How does an antibody grip a surface where nonpolar side chains lie among acids, amides and exposed backbone? It has to cover the greasy parts while offering partners to the polar groups it takes out of water. This was the problem posed by a site on NADH dehydrogenase subunit I from Planctomycetia. All structures and outcomes here were computed, and none was measured at the bench.

Target sequence: MSASLAQKPRKVIPKILAVINADGCTGCDACLEICPVECIYKVAGEDHPGLMGFCDIDLDRCIGCKHCQQICPWDAIEMVDTADVASHVAAKGGPPRYIDEAWDDLVDQALRNAEEFLAKKRK

Starting antibody Fv: VH: QVQLVQSGAEVKKPGASVKVSCKASGYTFTFFIISWVRQAPGQGIEWMGWIIVINSYTNYAQKVQGRVTMTTDRSTSTAYMDLRSLRSDDTAVYYCARNLNAGPYDPDNEEDKDVWGQGTTVTVSS VL: DVVMTQSPLSLPVTLGQPASISCRSSQSLVRFNGKNYLNWFQQRPGQSPRRLIYKVSNRLSGVPDRFSGSGSGTDFTLKISRVEAEDVGFYYCMQDAQPPSTFGGGTKVEIK

This is the structural model for those sequences.
Amino acid sequence: MSASLAQKPRKVIPKILAVINADGCTGCDACLEICPVECIYKVAGEDHPGLMGFCDIDLDRCIGCKHCQQICPWDAIEMVDTADVASHVAAKGGPPRYIDEAWDDLVDQALRNAEEFLAKKRK
Amino acid sequence: QVQLVQSGAEVKKPGASVKVSCKASGYTFTFFIISWVRQAPGQGIEWMGWIIVINSYTNYAQKVQGRVTMTTDRSTSTAYMDLRSLRSDDTAVYYCARNLNAGPYDPDNEEDKDVWGQGTTVTVSS
Amino acid sequence: DVVMTQSPLSLPVTLGQPASISCRSSQSLVRFNGKNYLNWFQQRPGQSPRRLIYKVSNRLSGVPDRFSGSGSGTDFTLKISRVEAEDVGFYYCMQDAQPPSTFGGGTKVEIK
């Protein structure tokens, strides 16, 4: 997706979201290349020892299409119910493979997505 | 219908090369992984490697590393396996398969089902 | 490479009776996510292999419920609760926990 399309907001919070387990990711970039909304990126600090070559997902832009899970040869991507995504992310733990900023962003996104999804469900 | 159709049987001499084709139809070729395996006469299945079609990333079995090259042609939806420096113990039926990796998250998802080619017999003899 | 060992190598079975195939790996098939990466494939005479079961116990769509898988770590089992004539052929376990993916040596199921 071009730079003009890279930040296109999704209209609906999907029922499922993709979550990458950094411990399983080899950085092959298959998921990054297949994502139709280009919400997958390399973790900043790719030159940092122990964090090189893995991908992460912008949960605010994921549409739940499952293409990234399907293509991952390492089974490092899980499709998680949006209602449970905050607890799922918390259970995976943060560093050592994350830069602190990227981890904080992921946690914040997971919380917002779960809360908004549950709030709409109650209505 | 999802199909993988392979090229025909080959007879080769030791030291030669073989290039087996695997033409995909009925699905979006670039969304999947193509794996290659082989089965020698009267023996089990040996994994040779796979290629991620969208970015051409490959992973080869150690036993064939250095002798195998896996490629794709996205314009014809065809995967290729090129095996060089053939030996008599390379005599086998060679299969391509889609989605041989870890199975789907949802067992009812037909798009995640593995699909196999019909096999290509390669005979290496003097 | 992870070595996969199947037993028995040959399994003659009476129609309608259960069959059981064992698969043992040289290393644990548990990955970072706690799941076991063990698959079962069937190859009928003259046909290409097809997957029956993935991640130990999950049947693919269209696989009869008489097939079941179990096990964890390094020890796994495929069971056929009532063998039918169409079940004749070879059965292979395969791991994809550690590259390269490796297959067991196979078990020939035949009707006696």
């Amino acid at each position: 997706m071009s730079a003009s399309l890279a930040q296109k907001p999704r209209k609906v919070i999907p029922k499922i979201l993709a979550v990458i387990n950094a411990d399983g990711c080899t950085g092959c970039d298959a998921c990054l290349e297949i994502c139709p909304v280009e919400c997958i990126y390399k973790v900043a600090g790719e030159d940092h020892p122990g964090l090189m070559g893995f991908c992460d997902i912008d949960l605010d832009r994921c549409i739940g299409c499952k293409h990234c899970q399907q293509i991952c040869p390492w089974d490092a991507i899980e499709m998680v119910d949006t209602a449970d995504v905050a607890s799922h992310v918390a259970a995976k733990g943060g560093p050592p493979r994350y830069i602190d900023e990227a981890w904080d962003d992921l946690v914040d996104q997971a919380l917002r997505n779960a809360e908004e999804f549950l709030a709409k469900k109650r209505k | 219908q999802v199909q993988l159709v392979q090229s025909g049987a080959e007879v080769k001499k030791p030291g030669a090369s073989v290039k087996v084709s695997c033409k995909a139809s009925g699905y979006t070729f670039t969304f999947f992984i193509i794996s290659w395996v082989r089965q020698a006469p009267g023996q089990g299945i040996e994994w040779m490697g796979w290629i991620i079609v969208i970015n051409s990333y490959t992973n080869y079995a150690q036993k064939v590393q250095g002798r195998v090259t896996m490629t794709t042609d996205r314009s014809t939806s065809t995967a290729y396996m090129d095996l060089r420096s053939l030996r008599s113990d390379d005599t086998a039926v060679y299969y391509c398969a889609r989605n041989l990796n870890a199975g789907p998250y949802d067992p009812d998802n037909e798009e995640d089902k593995d699909v196999w080619g019909q096999g290509t017999t390669v005979t290496v003899s003097s | 490479d992870v070595v996969m060992t199947q037993s028995p190598l040959s399994l003659p079975v009476t129609l309608g009776q259960p069959a059981s195939i064992s698969c043992r790996s040289s290393q644990s098939l548990v990955r970072f996510n706690g799941k076991n990466y063990l698959n079962w494939f069937q190859q009928r005479p003259g046909q290409s292999p097809r997957r029956l079961i993935y991640k130990v116990s999950n049947r693919l769509s269209g696989v009869p419920d008489r097939f079941s898988g179990s096990g964890s770590g390094t020890d796994f089992t495929l069971k056929i609760s009532r063998v039918e004539a169409e079940d004749v052929g070879f059965y292979y376990c395969m791991q994809d926990a550690q590259p390269p993916s490796t297959f067991g040596g196979g078990t020939k199921v035949e009707i006696k």

Numbering runs sequentially along each chain, and binder residues are marked VH or VL. In the starting model, VH Ile33, Trp50 and Ile52 together covered target Ile71, Pro73 and Trp74, while VH Phe31, Phe32 and Ile54 lay against neighbouring helical residues. VL Tyr37 and Lys55 met target Asp75 in a loop. Each variant was compared with the parent sequence, meaning the best design up to that point.

The swap VL Y37W replaced a CDR-L1 tyrosine that lay against target Asp75 and hydrogen-bonded to it. The variant underperformed the parent sequence by a wide margin in silico and was dropped. No reliable pose emerged, but the larger indole probably could not reproduce the geometry of the tyrosine hydroxyl.

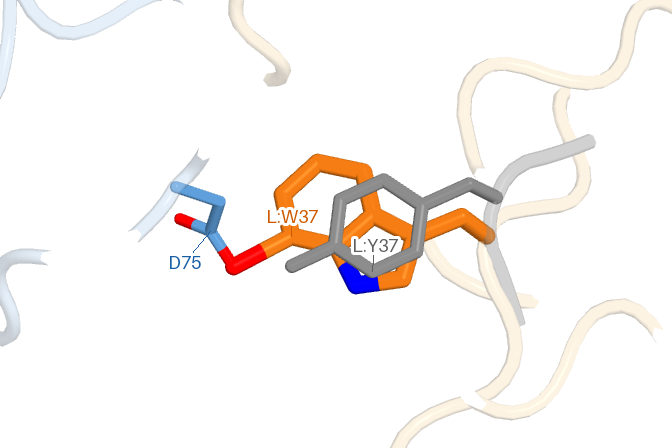
VL Y37W beside target Asp75, with the old side chain gray, the new one orange and the target blue. Throughout, dashed lines are the polar contacts of just the one model drawn; the text follows the consensus of the predictions, so the two can differ.

VH N55D + VL K55N changed an asparagine that hydrogen-bonded to the backbone of target Cys28 and a lysine that formed a salt bridge with target Asp75. This pair also underperformed badly. The complex could not be modelled with confidence. Both swaps made the binder more negative near an acidic surface, a plausible cause, though their effects could not be separated.

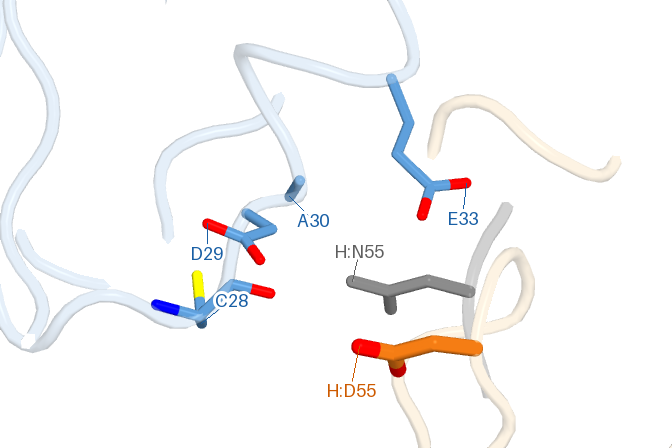
VH N55D, laid onto the parent pose, with target Cys28, Asp29, Ala30 and Glu33.

In VH I33N + VL R31M, the isoleucine had covered target Ile71 and Pro73, and the arginine had rested on target Trp74 and hydrogen-bonded to its backbone. The result fell far below the parent sequence. With no trustworthy pose, the cause stayed open: lost nonpolar contact, a lost hydrogen bond, or both.

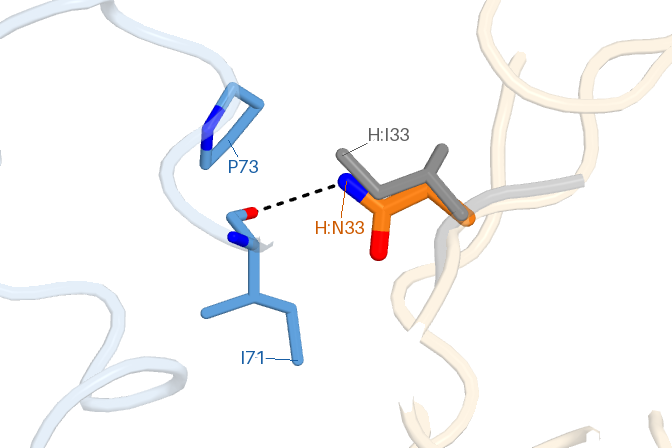
VH I33N with target Ile71 and Pro73.

VH T28N + N101H altered a threonine with no lasting target contact and a CDR-H3 asparagine that grazed target Pro73. The variant outperformed the parent sequence in silico, and both swaps were carried forward. VH His101 now lay against target Pro73, while VH Asn28 stayed out of contact. A flat ring suits the face of a proline, so the histidine may have helped, but this variant alone could not assign credit.

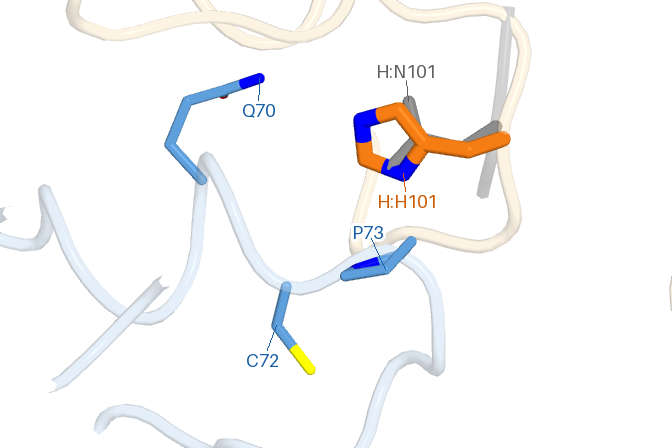
VH N101H with target Gln70, Cys72 and Pro73.

VL P99E replaced a CDR-L3 proline that brushed target Trp74. It performed on a par with the parent sequence and was not kept. The glutamate made fuller contact with the tryptophan, but a salt bridge between VH Asp106 and target Lys66 disappeared, so gain and loss may have cancelled.

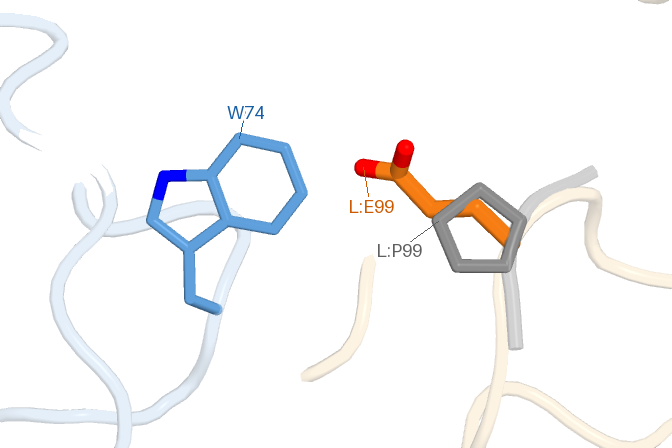
VL P99E with target Trp74.

VH I33L + G103P exchanged the isoleucine over target Ile71 and Pro73 for its isomer and replaced a glycine that skimmed target Asp75. The variant underperformed heavily. The leucine reached only Pro73, and the proline settled against Asp75. New contacts formed with target Gln70, Glu78 and Met79, but VH Asn99, His101 and Pro104 lost theirs with target Gln70, Pro73 and Gln69, respectively. Altered branching, a stiffer CDR-H3, or both may have shifted the fit.

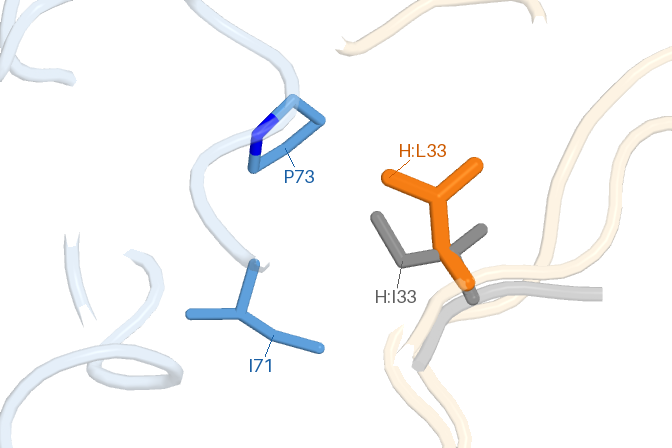
VH I33L with target Ile71 and Pro73.

VL P100S removed a CDR-L3 proline that had no stable contact with the target. It outperformed the parent sequence and was carried forward. The serine made no stable contact either, and the links from VH Asn99 to target Gln70 and from VH Asp106 to target Lys66 were lost. The contacts therefore did not explain the gain, though releasing the proline's backbone constraint may have let the loop settle differently.

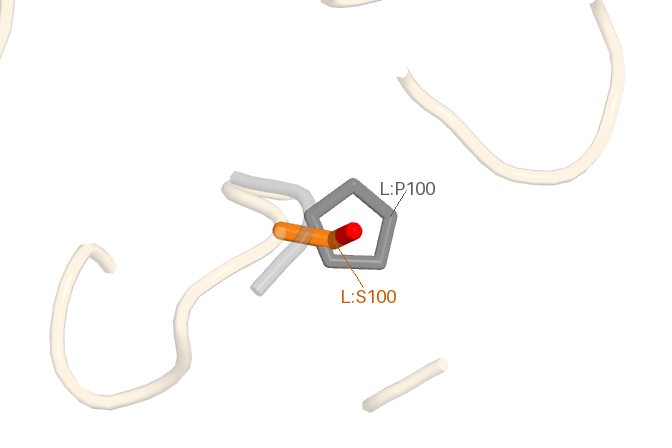
VL P100S, with no target residue near enough to draw.

VH E111K reversed the charge of a CDR-H3 glutamate that only grazed target Gln70. The variant underperformed in silico. The lysine touched Gln70 just as lightly, and VH His101 even gained a hydrogen bond to the backbone of target Pro73. The contacts offered no clear cause, but the negative charge may have supported the loop's shape or its electrostatics.

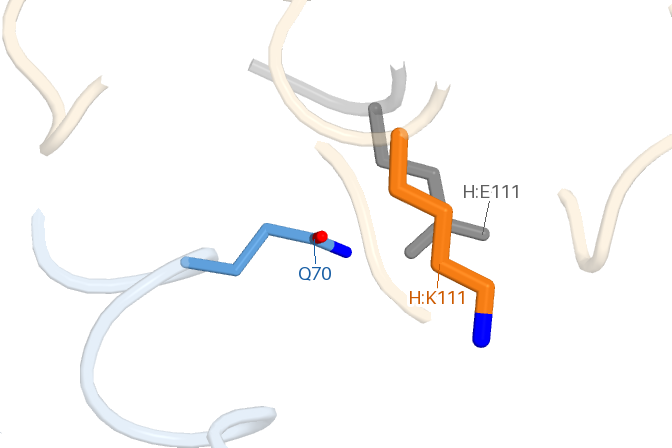
VH E111K with target Gln70.

VH E111K + D112Y combined that reversal near target Gln70 with replacement of the adjacent aspartate, which had no persistent target contact. Here the shortfall against the parent sequence was large. The tyrosine lay against Gln70 and hydrogen-bonded to it, while the lysine made no lasting contact. Removing a second acid from the loop may have cost more than the new bond returned.

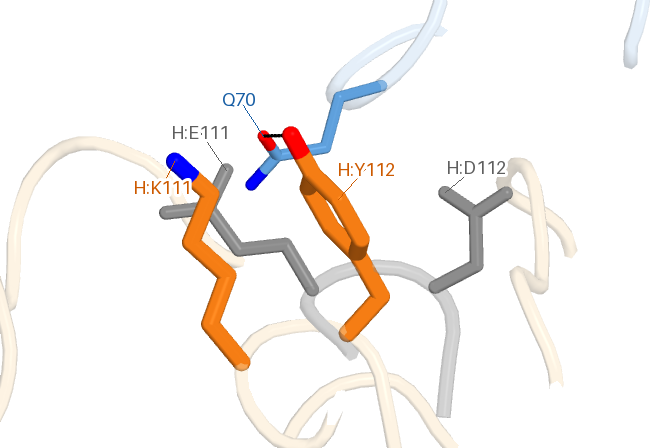
VH E111K + D112Y with target Gln70.

VH F32M replaced a CDR-H1 phenylalanine that rested on target Gln70. The parent sequence outperformed this variant. Methionine merely brushed target Ile71, suggesting that a flexible chain could not supply the broad, flat surface that the ring had offered the glutamine.

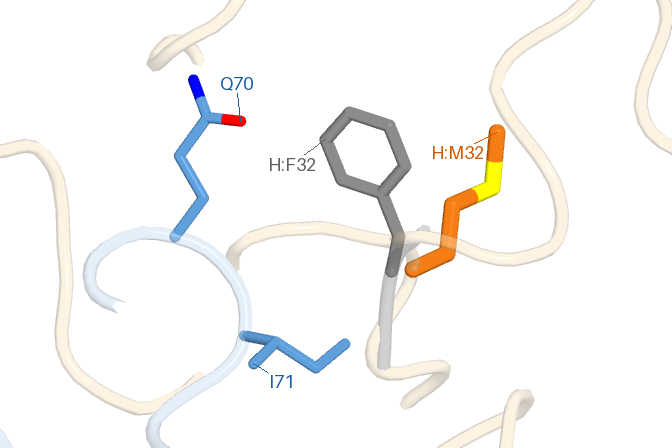
VH F32M with target Gln70 and Ile71.

VH H101D put an acid in place of the histidine lying against target Pro73. It underperformed, and the histidine stayed. Aspartate made only glancing contact with the proline, as asparagine had earlier. This single swap supported the idea that a ring was useful here, although the added charge could also have hurt. A new contact between VH Tyr105 and target Gln69 did not compensate.

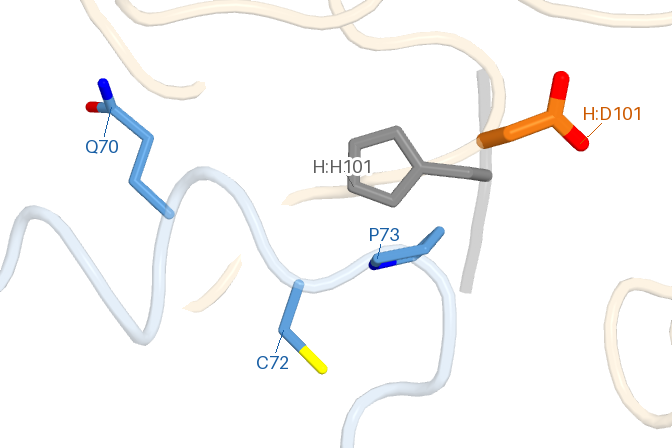
VH H101D with target Gln70, Cys72 and Pro73.

VH N59W enlarged a CDR-H2 asparagine that lightly touched target Trp74. In silico, the variant underperformed severely. The new indole did lie against Trp74, so the contacts alone did not account for the result. Its bulk may have crowded a region already served by VH Trp50 and VL Arg31.

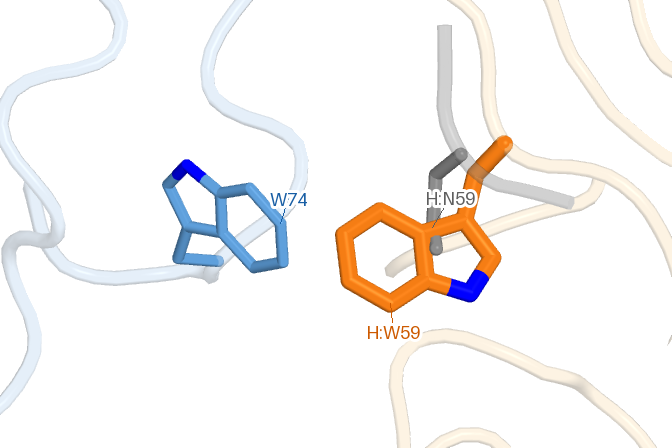
VH N59W with target Trp74.

VH N99G + D112Y changed two CDR-H3 residues, neither in lasting contact with the target in the parent sequence. The variant came out about level and was not adopted. Glycine made no stable contact, while the tyrosine rested on target Gln70 and hydrogen-bonded to target Gln69. The tyrosine was thus tolerated in this pairing, suggesting that its effect depended on the rest of the loop.

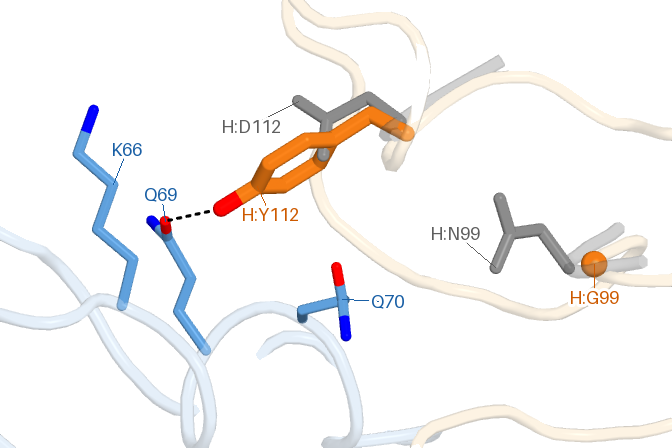
VH N99G + D112Y with target Lys66, Gln69 and Gln70.

VL Y37I put a branched aliphatic residue in place of the tyrosine that contacted and hydrogen-bonded to target Asp75. It greatly underperformed the parent sequence. Isoleucine scarcely reached Asp75, and VL Phe32 lost its contact with target Asp23. Together with the tryptophan result, this suggested a need for tyrosine's particular reach and hydroxyl.

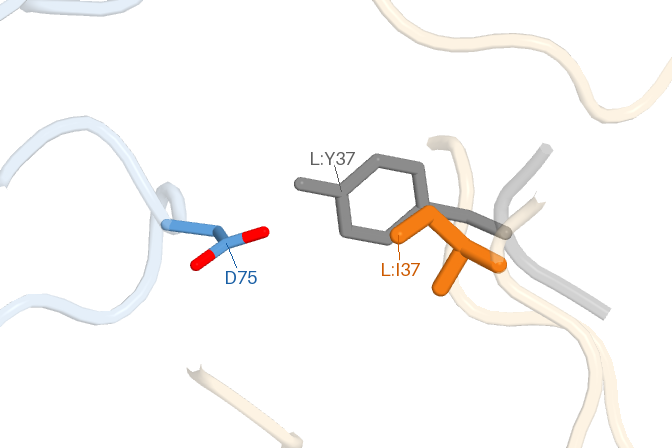
VL Y37I with target Asp75.

The best design overall carried VH T28N + N101H and VL P100S. It far outperformed the starting antibody in silico, and its interface was predicted with moderate confidence.

Final design: VH: QVQLVQSGAEVKKPGASVKVSCKASGYNFTFFIISWVRQAPGQGIEWMGWIIVINSYTNYAQKVQGRVTMTTDRSTSTAYMDLRSLRSDDTAVYYCARNLHAGPYDPDNEEDKDVWGQGTTVTVSS VL: DVVMTQSPLSLPVTLGQPASISCRSSQSLVRFNGKNYLNWFQQRPGQSPRRLIYKVSNRLSGVPDRFSGSGSGTDFTLKISRVEAEDVGFYYCMQDAQPSSTFGGGTKVEIK

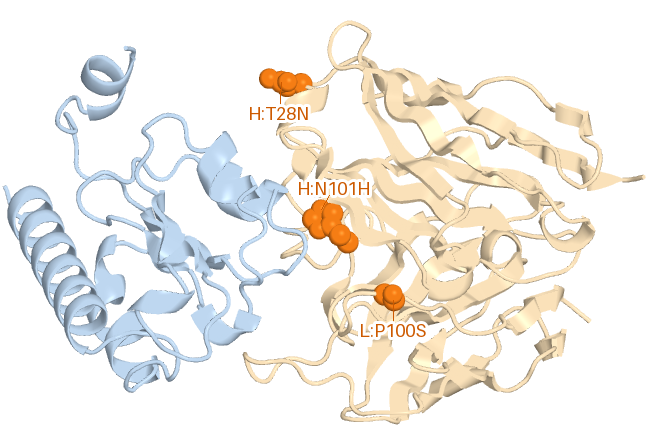
The final complex, with the target pale blue, the binder pale orange and the side chains that differ from the start as orange spheres.

For this target, the predictions favored a closely fitted nonpolar centre with specific polar partners around it. VH Ile33, Trp50 and Ile52 covered target Ile71, Pro73 and Trp74, joined by VH His101 on the proline and by VH Tyr57 and VL Pro99 on the tryptophan. VH Phe31 and Ile54 covered target Ile34. Single swaps gave the clearest support for a tyrosine at VL 37 facing target Asp75, an aromatic ring at VH 32 against target Gln70, and a histidine at VH 101. They also favored serine over proline at VL 100, away from direct contact. VH Ile33, the backbone partners VH Asn55 and VL Arg31, and the salt-bridging VL Lys55 appeared worth keeping, though each was changed only as part of a pair.

The predictions disfavored making the binder more negative opposite the target's acids, reversing the charge at VH 111, and placing tryptophan at VH 59. Added contacts alone were a poor guide to predicted binding, since several variants gained them and still underperformed.